The starting design is a nanobody set against an HPr family phosphocarrier protein from Oceanidesulfovibrio. The structures are predictions, and every verdict on binding is computed from them rather than measured.

Target sequence: MAERKDTMENAENGDVLTARTEVRVMNEQGLHARPAAKLAQEAQKYGCEVYLVAGDERVDAKSVVDILTLAAAHGTDLVLETQGEGASEAADRLALFFRNRFEDTV

Starting nanobody: EVQLVESGGGLVQAGGSLRLFCAASGFTFDFAYQAWLRQAPGKRREWVALIRSSGSTEYADSVKDRFTISRDNAKNTVSLQMNSLKPEDTAIYFCARFGWDSPPLWGQGTQVTVSS

Numbering is sequential along each chain, not by an antibody scheme. The binder's CDR3 lies against target Q29, H32, A33 and R34: G99 and W100 make backbone hydrogen bonds, D101 forms a salt bridge with R34, and P103 rests on Q29. Binder Y33, L37, W47, L50 and F98 cover a largely nonpolar patch comprising target V64, V65, L68 and T69, while W106 meets target A71. Framework residues R44, R45 and W47 hydrogen-bond to target D56, T69 and D66, respectively.

## Round 1

A32→V/L50→N ranks worse than the starting design and yields no reliable pose. Previously, A32 in CDR1 grazed target A33, and L50 in CDR2 packed against target V65. Polar asparagine may suit that valine poorly, but the two mutations cannot be separated.

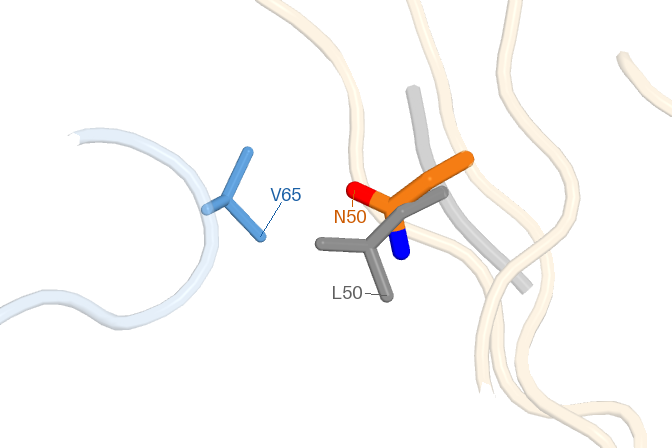
L50→N is shown near target V65, with the old side chain gray, the new one orange and target residues blue, as in all close-ups. Each close-up shows one of several predicted models, with close polar atoms joined by dashes; the text counts only contacts that most of the models share.

## Round 2

F98→W/G99→R is computed to be unfavorable, and the binder cannot be placed with confidence. Both CDR3 mutations add bulk, possibly disturbing the packing of F98 on target L68 or the backbone bond from G99 to target A33.

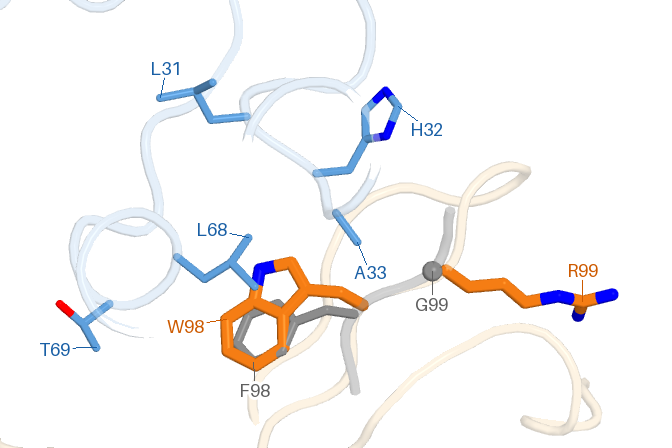
F98→W/G99→R is overlaid on the earlier pose, with target L31, H32, A33, L68 and T69.

## Round 3

G99→F/P104→G ranks far better and becomes the running best. F99 keeps the backbone bond to target A33, while G104 gives up proline's light touch on target Q29. Binder Y33 and W106 lose their packing on target A33 and A71, respectively. These contacts do not explain the gain, though exchanging flexibility between the two positions may help CDR3 settle.

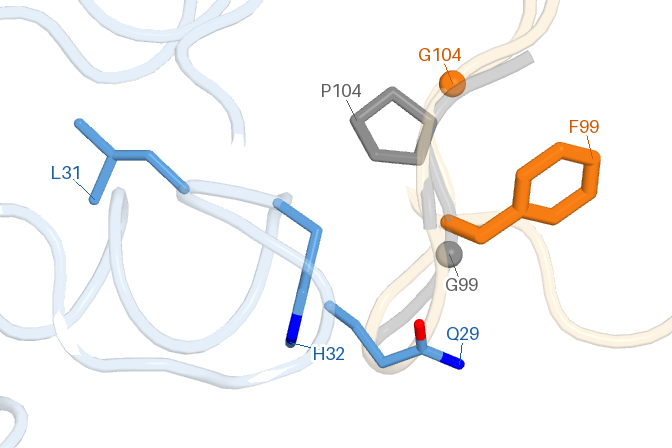
G99→F/P104→G is shown with target Q29, L31 and H32.

## Round 4

The predicted effect of F29→P/D101→Y/G104→P is strongly negative, and no dependable pose emerges. Neither F29 in CDR1 nor G104 had a stable target contact, whereas D101 paired with target R34. Losing that salt bridge could matter, as could restoring the rigid proline at 104.

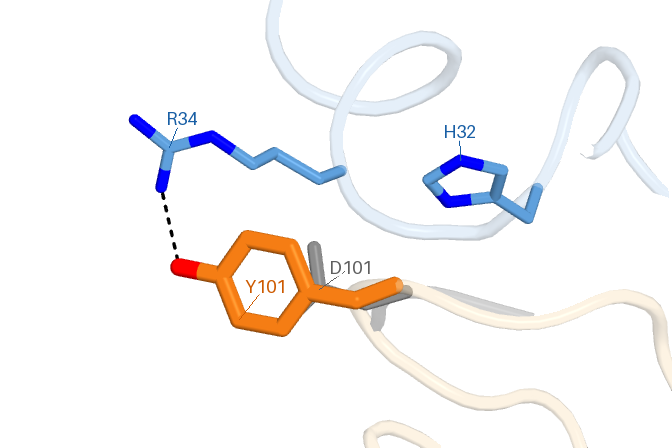
D101→Y is shown beside target H32 and R34.

## Round 5

P103→H is predicted to be very harmful, leaving the binder's placement uncertain. The proline packed on target Q29. Its ring also restrains the backbone, which may be important to CDR3 in this sequence context.

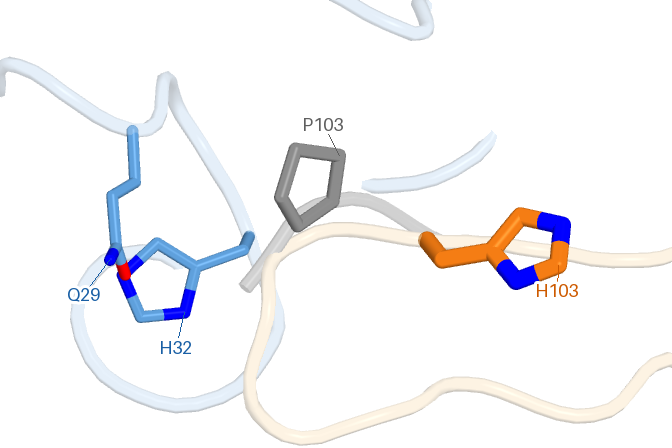
P103→H is shown beside target Q29 and H32.

## Round 6

F98→W, now alone, ranks far worse than the running best. Tryptophan still packs on target L68, but the pose shifts and binder R45 loses its bond to the backbone of target T69. The larger ring appears to fit only by displacing the binder.

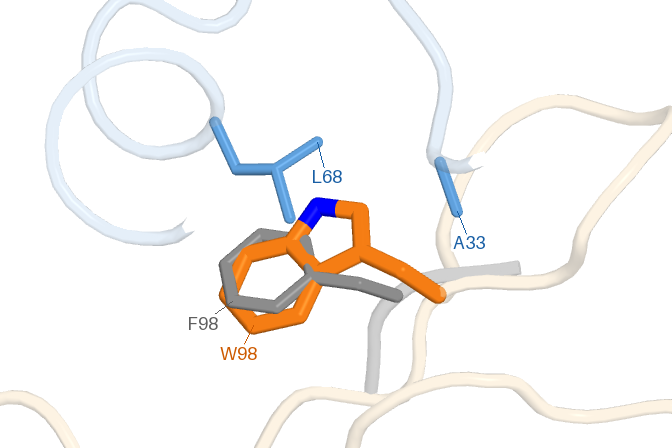
F98→W is shown with target A33 and L68.

## Round 7

F98→Y is computed to be unfavorable. Packing on target L68 again persists while the bond from binder R45 to target T69 disappears. Even one added hydroxyl seems hard to accommodate at this nonpolar contact.

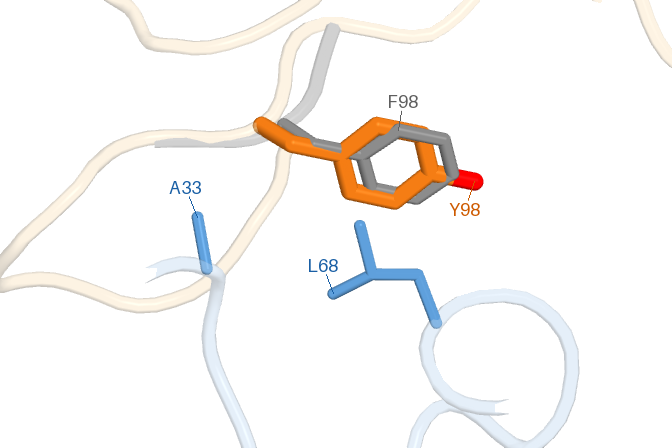
F98→Y is shown with target A33 and L68.

## Round 8

For Y33→W/F99→Y/D101→Q, the predicted effect is negative. In CDR1, W33 retains target V64 but loses L68, and Y99 preserves the backbone bond to target A33. Neutral Q101 forfeits the salt bridge, only brushing target Q29, H32 and R34. Binder L50 also leaves target V65, so both charge pairing and packing may contribute.

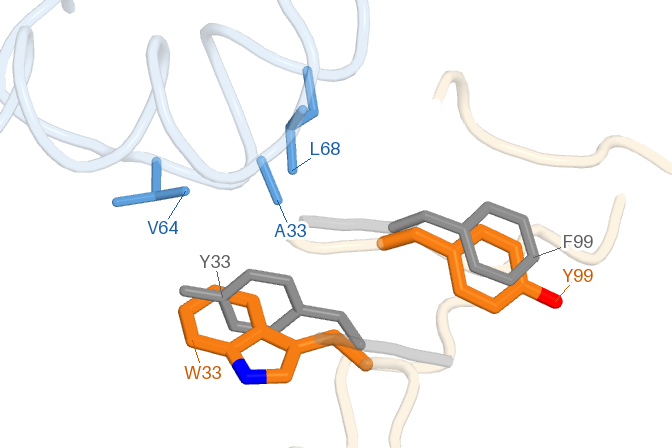
F99→Y and Y33→W are shown with target A33, V64 and L68.

## Round 9

Y33→E/L50→Y/F98→L ranks far worse, with no credible pose. The three original side chains covered target V64, V65 and L68. Introducing a charge beside this hydrophobic patch while reshaping two other contacts probably spoils the fit, though no single cause is isolated.

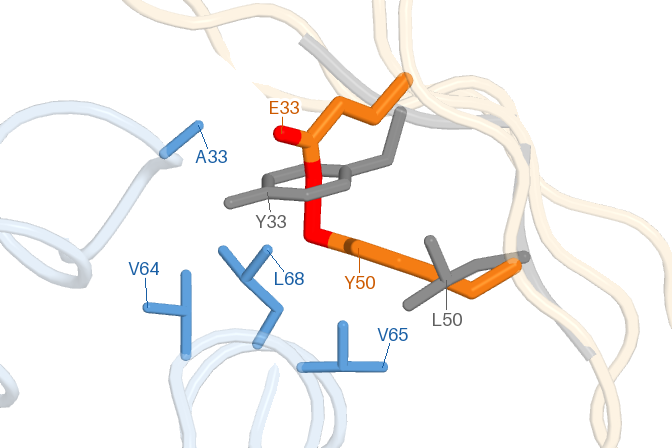
L50→Y and Y33→E are overlaid on the earlier pose, with target A33, V64, V65 and L68.

## Round 10

F98→I is predicted to be very harmful and gives no trustworthy placement. Isoleucine is hydrophobic but smaller and branched, suggesting that the contact with target L68 depends on phenylalanine's flat shape.

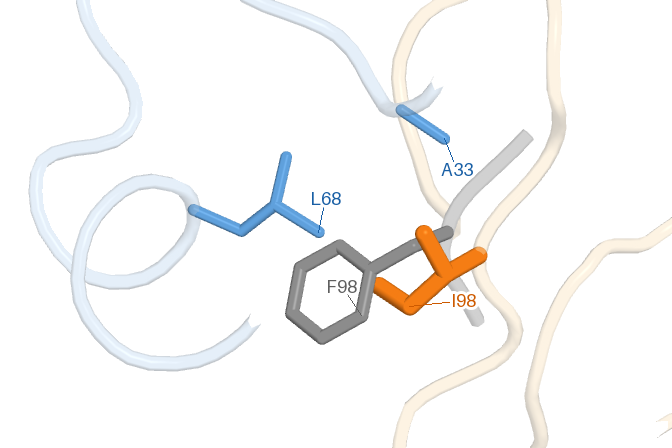
F98→I is shown with target A33 and L68.

## Round 11

F29→P/A32→V/P103→H is computed to be favorable and joins F99 and G104 in the running best. P29, like F29, has no stable target contact. V32 packs on target A33, which alanine only grazed, and H103 replaces proline's packing on target Q29 with a backbone hydrogen bond. Binder W100 gains contact with target A37.

Each mutation appeared earlier in a variant that ranked worse, P103→H on its own. The benefit therefore seems to depend on the combination, perhaps through CDR1 changes that alter how CDR3 sits.

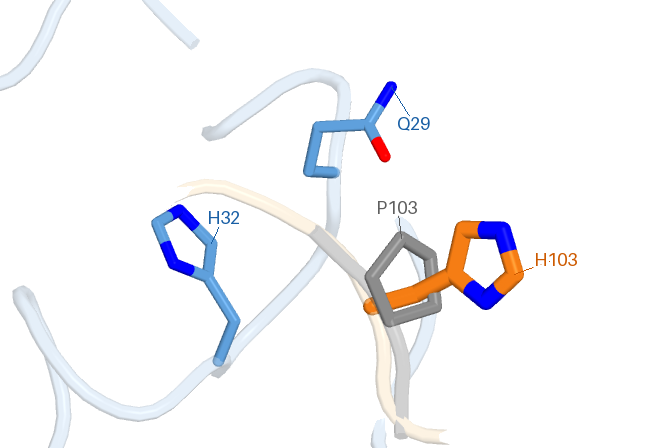
P103→H is shown with target Q29 and H32.

## Round 12

L50→M/W100→M ranks worse than the new running best. M50 still covers target V65, and M100 keeps the backbone bonds to target H32 and R34 as well as packing on R34. However, M100 lacks tryptophan's contacts with target A33 and A37, and binder V32 also loses A33. A slender side chain probably covers this helix less fully.

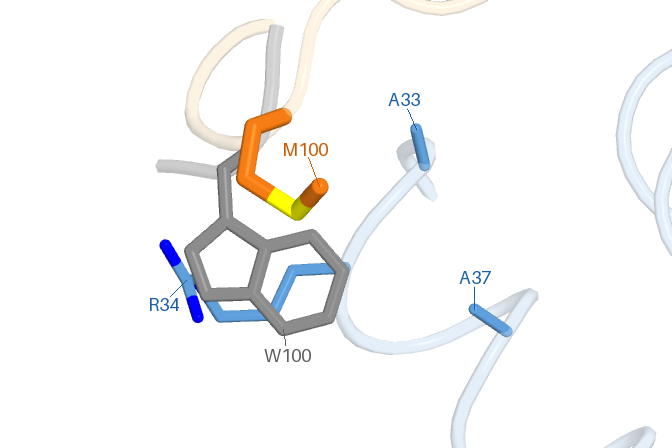
W100→M is shown with target A33, R34 and A37.

## Round 13

The predicted effect of W100→E is negative. Glutamate keeps both backbone bonds and the packing on target R34, and adds a salt bridge to it, but loses target A33 and A37. The extra charge pair apparently cannot replace a broad ring lying over two alanines.

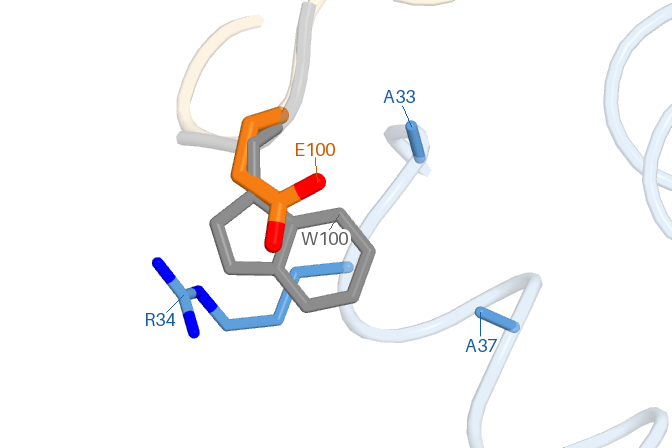
W100→E is shown with target A33, R34 and A37.

## Round 14

F98→L is computed to be highly unfavorable, and the pose is unresolved. Leucine, like isoleucine, offers hydrophobicity without the ring that packed on target L68, and this appears insufficient.

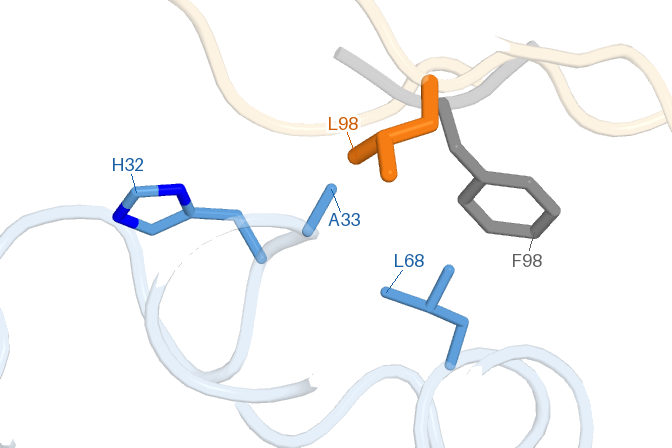
F98→L is overlaid on the earlier pose, with target H32, A33 and L68.

## Round 15

F98→W/W100→R/S102→A ranks far worse and produces no reliable complex. F98→W was already costly alone, and R100 would bring a positive charge close to target R34, where tryptophan packed. S102 only skimmed target Q29 and H32, and the contribution of its mutation is unknown.

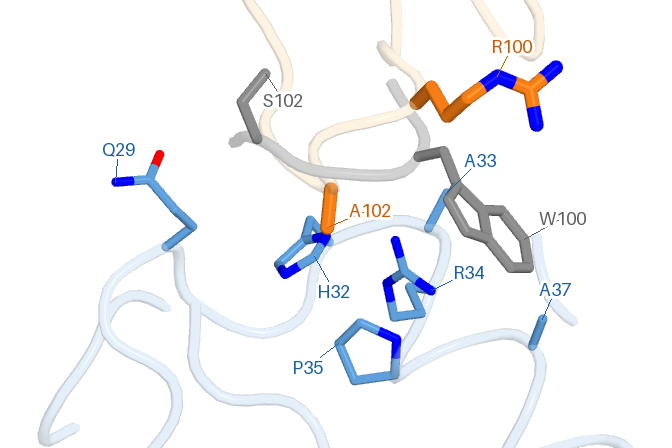
W100→R and S102→A are overlaid on the earlier pose, with target Q29, H32, A33, R34, P35 and A37.

## Round 16

F98→V is predicted to be very harmful, again without a convincing pose. Valine is shorter still than leucine and presumably cannot fill the space phenylalanine occupied against target L68.

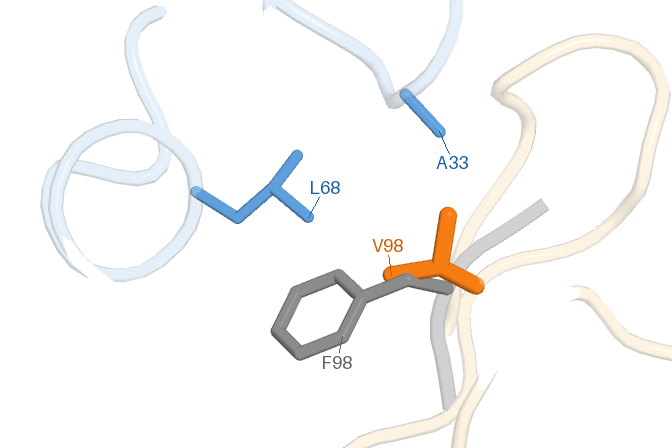
F98→V is overlaid on the earlier pose, with target A33 and L68.

## Round 17

L50→M/S102→Q is computed to be unfavorable. M50 packs on target V65 as leucine did, and Q102 remains in marginal contact with target Q29 and H32. The contacts are essentially unchanged and do not account for the decline.

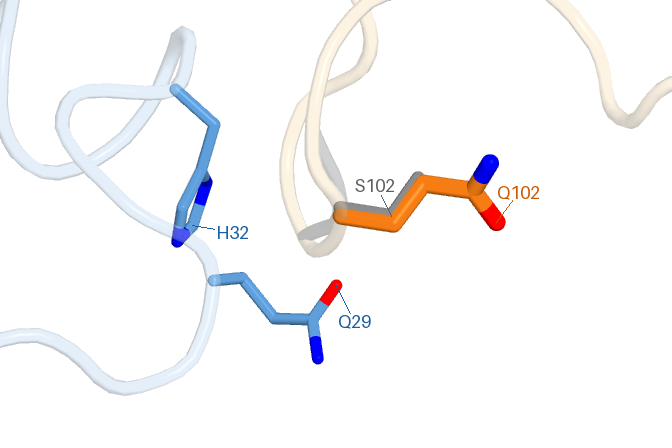
S102→Q is shown with target Q29 and H32.

## Round 18

F98→Y, repeated on the present running best, ranks far worse. Whereas tyrosine still packed on target L68 in round 7, here no pose is dependable. The hydroxyl seems poorly tolerated in both backgrounds.

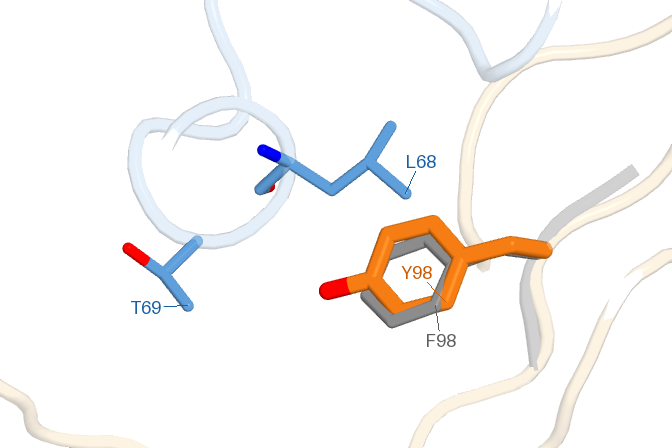
F98→Y is overlaid on the earlier pose, with target L68 and T69.

## Round 19

Y33→I is predicted to be helpful and is carried forward. Tyrosine packed on target V64 and L68, whereas isoleucine only lightly touches V65 and L68. Reduced contact does not itself explain the gain, but a compact nonpolar side chain may let its neighbors seat more easily.

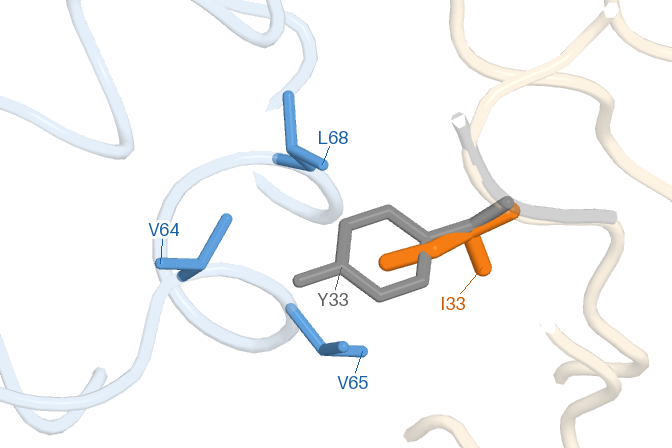
Y33→I is shown with target V64, V65 and L68.

## The resulting design and the target's preferences

The best design overall carries F29→P/A32→V/Y33→I/G99→F/P103→H/P104→G. It ranks far better than the start, and its predicted interface is moderately confident.

Final nanobody: EVQLVESGGGLVQAGGSLRLFCAASGFTPDFVIQAWLRQAPGKRREWVALIRSSGSTEYADSVKDRFTISRDNAKNTVSLQMNSLKPEDTAIYFCARFFWDSHGLWGQGTQVTVSS

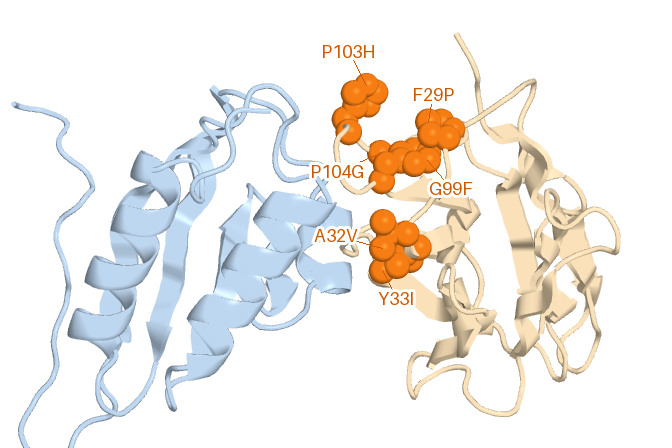
The whole final complex shows the target in pale blue, the binder in pale orange and side chains that differ from the start as orange spheres.

On the target's hydrophobic patch, the predictions favor phenylalanine at binder position 98 against L68, with leucine at 50 on V65 and a compact isoleucine at 33. Framework contacts, never mutated, surround this patch: W47 meets target V65 and D66, L37 and W106 pack on T69, W106 also reaches A71, and R45 and R44 bond to the backbones of T69 and R58, respectively.

Around the target's A33 helix, the predictions favor backbone hydrogen bonds from binder positions 99 and 100, tryptophan's broad ring at 100 over target A33, R34 and A37, and probably an acidic residue at 101 opposite R34. F99 with G104, and P29 with V32 and H103, are supported only as groups.

The predictions argue against larger, more polar or aliphatic replacements for F98, against trading W100's ring for an extra salt bridge, and against introducing H103 without its accompanying CDR1 mutations.